The target is a DUF86 domain-containing protein from Hyphomicrobiales: MVRRSDVVIEEILDPIMLIEQELVGHTQASFATALFLQRGTERSLEIISEAVRHLPDALLEMRPEIAWSDVRSIGNRIRHEYWRVDPALIWSIVMDDLPALRAAVEDLLRRSRA

The starting design is a 92-residue minibinder: SEEEDEAEAAEAENAYGEEDEKIFAKLKKEEPELYKEVMAEVDKLIELAKDMEPLARFRFLKSLKSMAIEGGLDEDAVKASIALVYKKLKEQ

Predicted starting complex, target first:
């Protein structure tokens, strides 16, 4: 079933915004020992990854600077490192990759409503 | 609404009770390593939340509770932990 793109885009944006909101005031060191936040962030990244799989390629091609295949693979990367997910990996994804992804997803949302 | 959040915050701030104590006692006996991690988390959350405005603190802890449960942590343990944070903040 084809889902509305603006709904799918919001399913990507909402968990990004939640992660950024909940990490305010954290450092890599404080995140590394924040059990609840780590588990929630891991899940939110999985939600983002799954939602991106439902976007049509034509939308993704509007923001080609984003490595969309890497975004779709986040869940696999997290699962494959399976003693426990390294908090440093989660932190690096959040700090290094989410800001650009958020900007791209916000742009796609604006375009989907136009 | 802000008014609904304020009412919900007031209820959350007084949620800790006998049921939560039973959950922690069971966790301590059956899963002592997890119990230790949970108690350390409570201490960290107290330190983080003590400087937040009350409504902001409520929204932060509500979202964090939902995130932790969604992330696969035991629902009873997470709920009891958040209730304990509020109880200890009131004692300060």
């Amino acid at each position: 079933m084809v889902r509305r793109s603006d709904v799918v885009i919001e399913e990507i944006l909402d968990p990004i915004m939640l992660i950024e909101q909940e990490l305010v005031g954290h450092t890599q060191a404080s995140f590394a020992t924040a059990l609840f936040l780590q588990r929630g962030t891991e899940r939110s990244l999985e939600i983002i990854s799954e939602a991106v799989r439902h976007l049509p390629d034509a939308l993704l091609e509007m923001r080609p600077e984003i490595a969309w295949s890497d975004v779709r693979s986040i869940g696999n990367r997290i699962r494959h490192e399976y003693w426990r997910v390294d908090p440093a990996l989660i932190w690096s994804i959040v700090m290094d990759d989410l800001p650009a992804l958020r900007a791209a997803v916000e742009d796609l949302l604006r375009r989907s409503r136009a | 609404s802000e008014e609904e959040d304020e009412a919900e915050a007031a209820e959350a701030e007084n949620a800790y009770g006998e049921e939560d104590e039973k959950i922690f006692a069971k966790l301590k006996k059956e899963e002592p390593e997890l119990y230790k991690e949970v108690m350390a988390e409570v201490d960290k959350l107290i330190e983080l939340a003590k400087d937040m405005e009350p409504l902001a603190r409520f929204r932060f802890l509500k979202s964090l509770k939902s995130m932790a449960i969604e992330g696969g942590l035991d629902e009873d343990a997470v709920k009891a932990s958040i209730a304990l944070v509020y109880k200890k903040l009131k004692e300060q």

The site is mostly helical. Target F36 lies among binder L45, L64, A68, L73, V78, S81 and I82, while binder E41 hydrogen-bonds to the backbone of target L35 and F36. Around this hydrophobic patch the target offers polar side chains, including E22, T33, R39 and R43. None of these binders has been made or tested, so structures and outcomes alike are computed. Each round mutates the running best, initially the starting design.

Round 1 is G71S, at a binder glycine in helix 4 that grazes target R39 and R43. The variant is predicted to bind far more loosely than the running best. No reliable complex emerges, but one inference is that this close approach leaves little room for a side chain.

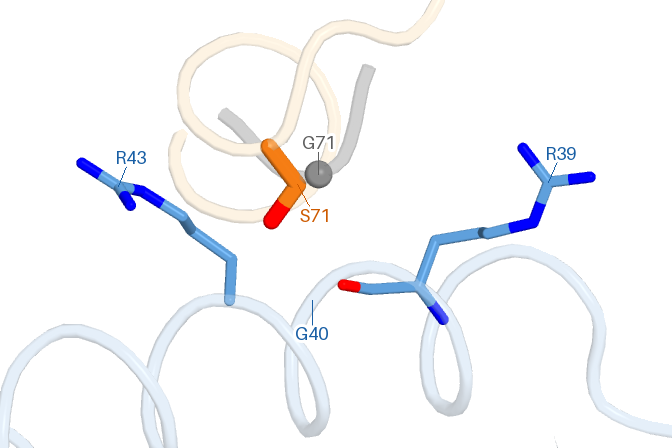
G71S laid onto the earlier pose, with the old residue gray, the new side chain orange and target R39, G40 and R43 blue. Only one of the repeated predictions is pictured each time, with dashes for its possible hydrogen bonds; the text goes by what most predictions agree on, which may be fewer bonds.

Round 2, L73N, changes a binder loop residue resting against target L35, F36 and R39. The result is a large loss in computed affinity, with no well-defined placement. Asparagine is similar to leucine in size but polar, so it probably makes a poor cover for this hydrophobic surface.

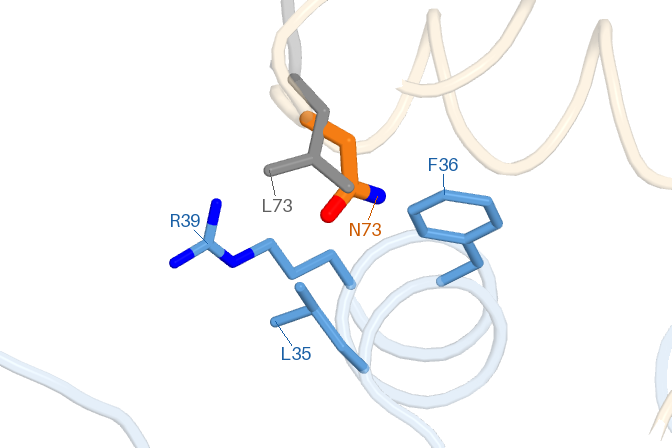
L73N beside target L35, F36 and R39.

Round 3 is F60L/I82F. Binder F60 lies against target E22, and binder I82 against target F36. When the pair is introduced, predicted binding declines sharply and the binder's position becomes uncertain. A ring at 82 might crowd target F36, though either mutation could be responsible.

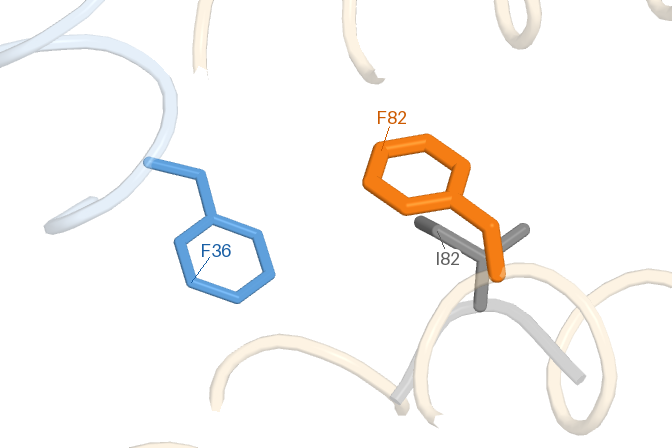
I82F beside target F36.

Round 4, V78W, replaces a helix 5 valine that touches target F36. When it is modeled, the complex is strongly destabilized and has no dependable geometry. Tryptophan probably takes up space that the target's ring needs.

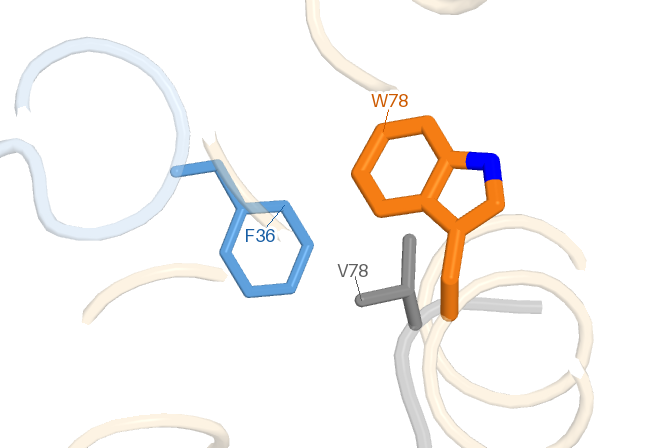
V78W laid onto the earlier pose, with target F36.

Round 5 is S63Y, where the binder's serine only brushes target L18 and E22. The variant is expected to be far less able to bind. No trustworthy structure shows why, although a bulky, rigid ring may fit poorly here.

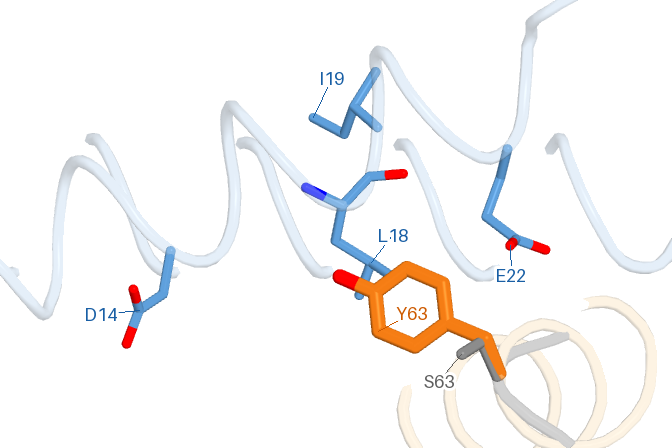
S63Y laid onto the earlier pose, with target D14, L18, I19 and E22.

Round 6 is G71E/S81D. Binder G71 skims target R39 and R43, and binder S81 contacts target F36. The direction of predicted binding is steeply downward, and the complex is poorly defined. Crowding at 71 and a charge beside the target's ring at 81 are both plausible causes. Having arginines nearby does not guarantee that an acid will help.

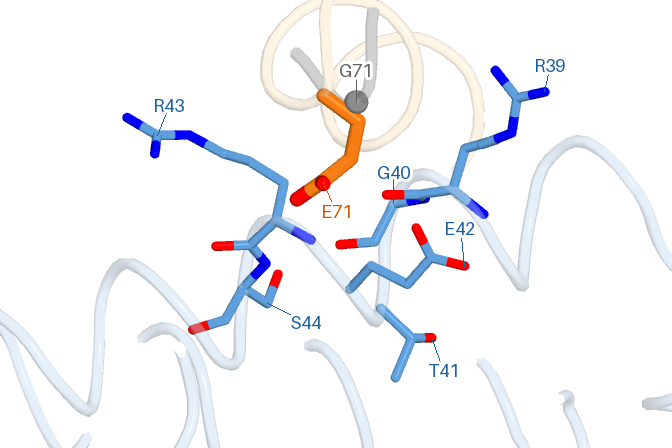
G71E laid onto the earlier pose, with target R39 through S44.

Round 7 is L64V/M67L. Binder L64 meets target F36 and L37, while binder M67 spans target L18, E22 and G40. The prediction is much looser binding, without a clear arrangement of the partners. Both mutations keep the side chain hydrophobic but shorten its reach, suggesting that shape matters at one or both positions.

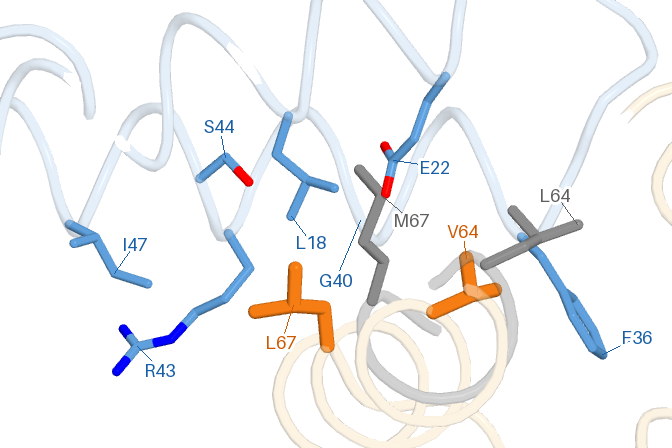
L64V/M67L among target residues including L18, E22, F36 and G40.

Round 8, K44Y, replaces a helix 3 lysine that leans on target T33 and hydrogen-bonds to its side chain and backbone. The variant shows a loss in computed affinity. Its contacts cannot be assigned reliably, but tyrosine may be awkwardly shaped for this polar edge.

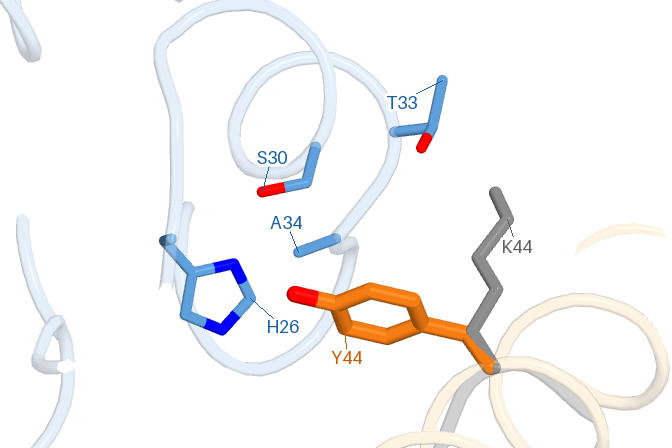
K44Y laid onto the earlier pose, with target H26, S30, T33 and A34.

Round 9 is E41R/A68G. Binder E41 lies along target A34, L35 and F36, making its backbone hydrogen bonds, and binder A68 touches target F36. With both mutations introduced, predicted binding falls steeply and no convincing complex remains. Arginine cannot accept hydrogen bonds from backbone amides as glutamate does, and glycine removes a methyl group and tends to loosen helices. Either could explain the loss.

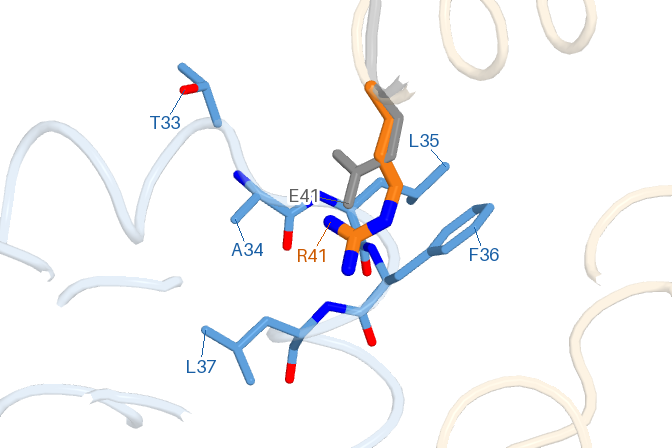
E41R laid onto the earlier pose, with target T33 through L37.

Round 10, S63R, returns to the binder serine that lightly touches target L18 and E22. The modeled complex is stabilized, and this variant becomes the running best. Binder R63 lies against target E22 and forms a salt bridge with it, while binder F60 loses its contact there. A charge pair probably suits that glutamate better than an aromatic neighbor does.

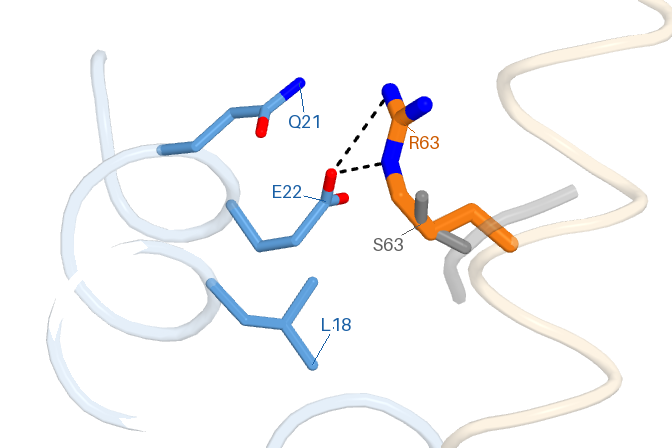
S63R beside target L18, Q21 and E22.

Round 11 is K44N, at a binder lysine that now simply rests on target T33. The variant is expected to bind better, so it is carried forward with S63R. Binder N44 only grazes target T33 and A34, and binder M67 loses its contact with target L18. These contacts do not explain the gain.

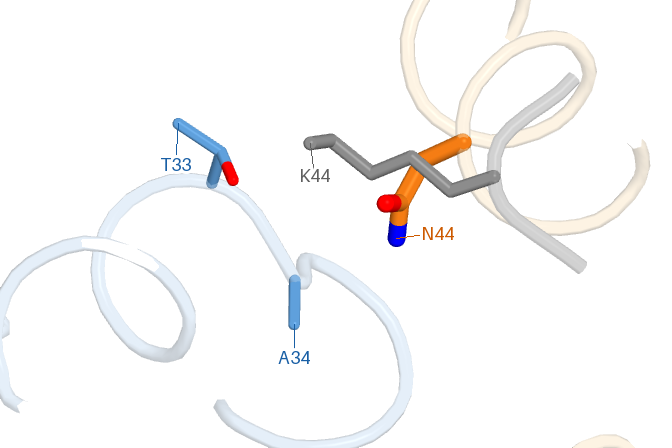
K44N beside target T33 and A34.

Round 12, A68I, changes the helix 4 alanine that sits against target F36. Predicted binding moves sharply downward. Binder I68 still touches that ring, but the binder shifts. Its L48 now meets target E22, and its F60 meets target L18 and Q21. Meanwhile binder R63 loses its salt bridge, binder L64 leaves target F36, and binder M67 leaves target E22. The added bulk seems to lever the surfaces out of register.

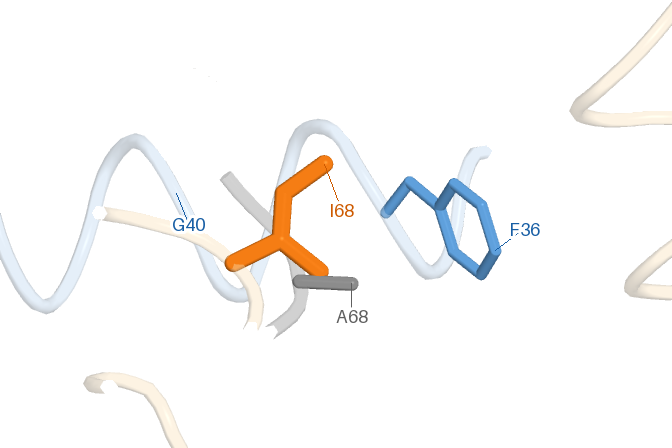
A68I beside target F36 and G40.

Round 13, R63H, replaces the arginine that pairs with target E22. This variant is predicted to be looser than the running best. Binder H63 still contacts the glutamate and hydrogen-bonds to it, but the salt bridge is gone. Histidine is mostly neutral at physiological pH, which suggests that charge is part of arginine's advantage.

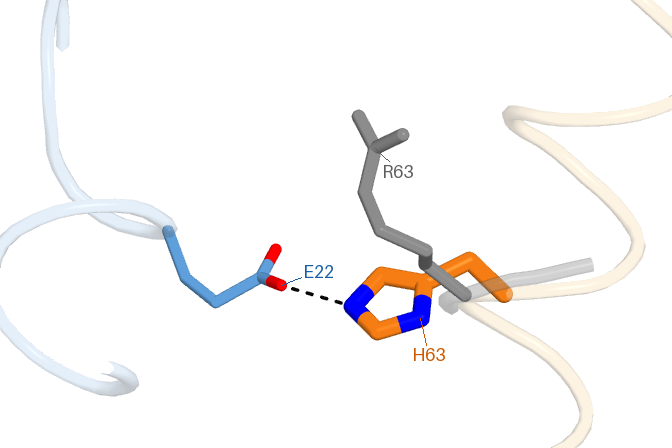
R63H beside target E22.

Round 14, E41F, changes the binder glutamate that bonds to the backbone of target L35 and F36. Computed affinity shows a large loss. The binder adopts a different pose, in which its F41 just reaches target L18. Phenylalanine cannot make those hydrogen bonds, so this single mutation suggests that they help set the binder's orientation.

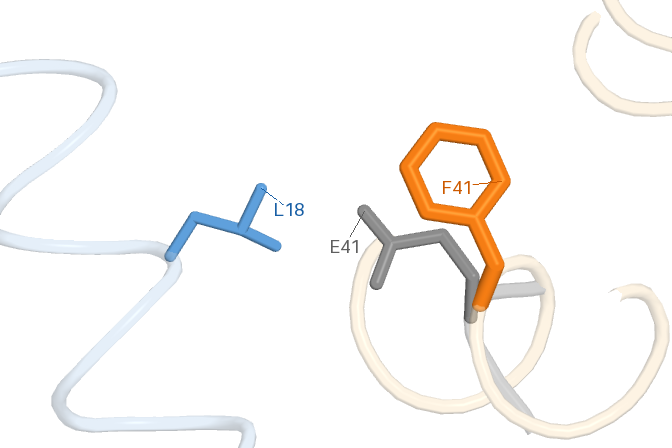
E41F beside target L18, with the old binder laid onto the new pose.

Round 15 is N44Y, at the asparagine that skims target T33 and A34. When it enters the running best, predicted binding declines. Binder Y44 hydrogen-bonds to target H26 and rests on target A34, so the contacts offer no clear reason. Tyrosine has now lost to both lysine and asparagine here, and added contacts need not mean a better design.

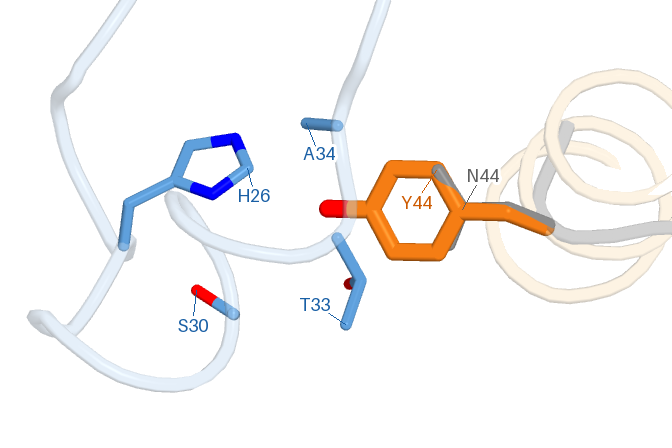
N44Y beside target H26, S30, T33 and A34.

Round 16 is R63K/A68R, changing the binder's salt-bridge partner for target E22 and its alanine against target F36. The modeled complex is greatly destabilized, with no settled placement. Lysine keeps the positive charge, so a long, charged residue at 68 is the likelier cause, but the two effects are not separated.

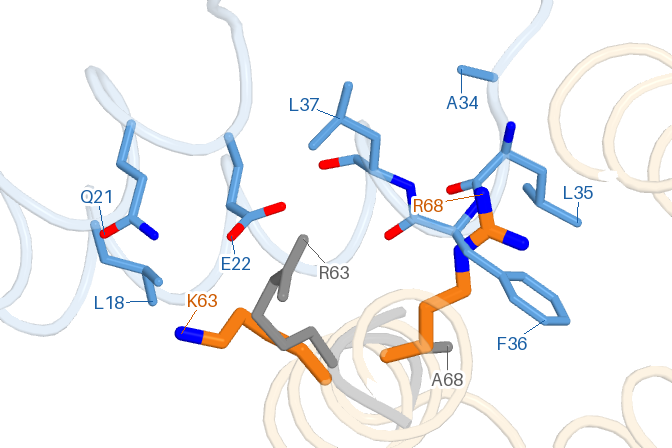
R63K/A68R laid onto the earlier pose, with target residues including E22 and F36.

Round 17, R63Q, again replaces the arginine bridged to target E22. The variant is expected to be less able to bind. Binder Q63 makes only glancing contact with target L18 and E22. Glutamine is shorter and uncharged, so polarity alone appears insufficient.

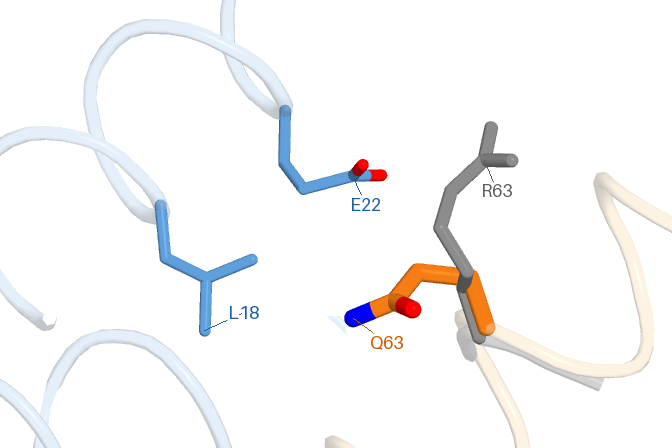
R63Q beside target L18 and E22.

Round 18 is A68W, at the alanine touching target F36. The direction of predicted binding is strongly downward, and the binder cannot be placed with confidence. As with isoleucine, the likely problem is too much bulk beside the target's ring.

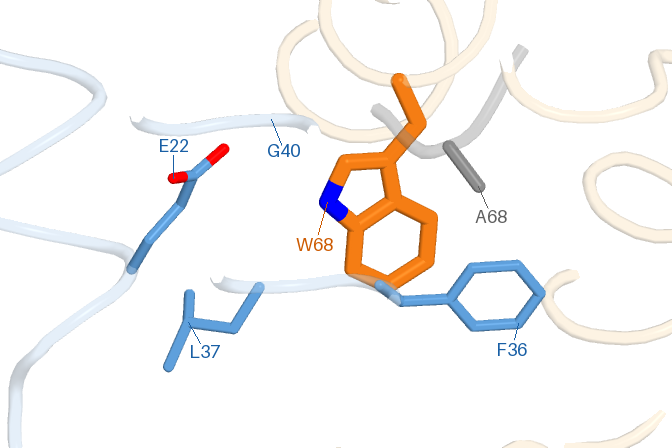
A68W beside target E22, F36, L37 and G40.

Round 19 is V38L/F60K. Binder V38, in helix 3, brushes target L35, and binder F60, in helix 4, now has no consistent target contact. The pair is predicted to bind more tightly and becomes the running best. Binder L38 reaches target F36, while binder K60 lies against target E22, making a salt bridge and a hydrogen bond to its backbone. Elsewhere, binder N44 gains a hydrogen bond to the backbone of target T33, binder M67 regains target L18, and binder S81 leaves target F36. Longer hydrophobic reach and added charge pairing may both help, but neither mutation is tested alone.

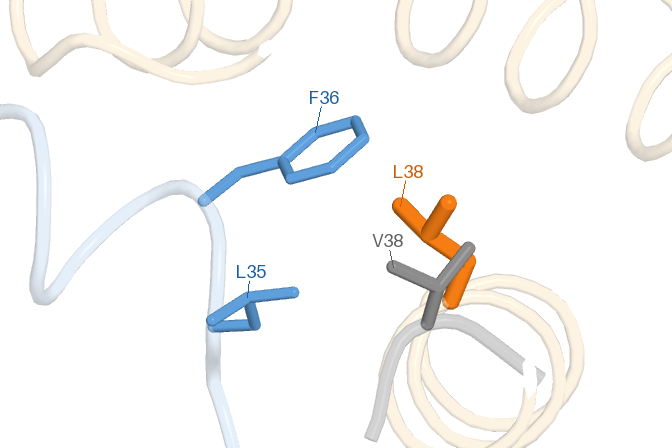
V38L beside target L35 and F36.

The best design in the series carries V38L/K44N/F60K/S63R and ranks far above the start, with a confidently predicted interface: SEEEDEAEAAEAENAYGEEDEKIFAKLKKEEPELYKELMAEVDNLIELAKDMEPLARFRKLKRLKSMAIEGGLDEDAVKASIALVYKKLKEQ

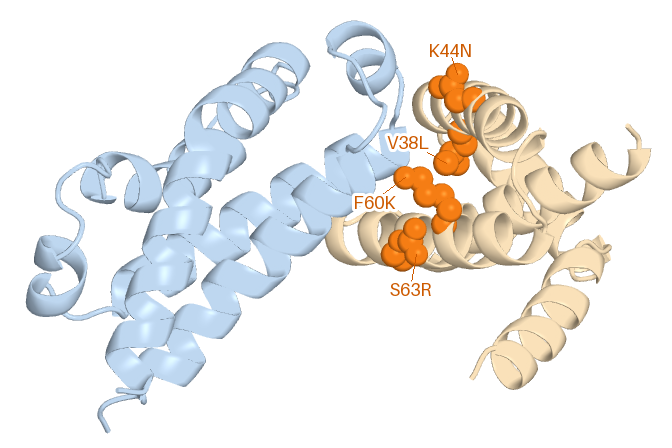
The final complex, with the target pale blue, the binder pale orange and the side chains that differ from the start as orange spheres.

The predictions favor a closely fitted hydrophobic pocket around target F36, lined by binder L38, L45, A68, L73, V78 and I82. Beside it, binder L64 and M67 cover target L37, with the methionine extending to target L18, E22 and G40. Binder positions 68 and 71 do best as alanine and glycine, and position 73 as leucine. The evidence for positions 38, 60, 64, 67 and 82 comes only from paired mutations, and position 45 is never varied.

Around the pocket, the predictions favor specific polar partners. These are glutamate at binder 41 for the backbone of target L35 and F36, asparagine at binder 44 beside target T33, and positive charge facing target E22, supplied by binder R63 and K60. Binder E37 also forms a salt bridge with target R84 in the final model, though its contribution is untested. On the binder, the predictions argue against added bulk at 68, 71 or 78, a polar residue at 73, aromatic rings at 41 or 44, and neutral replacements for R63.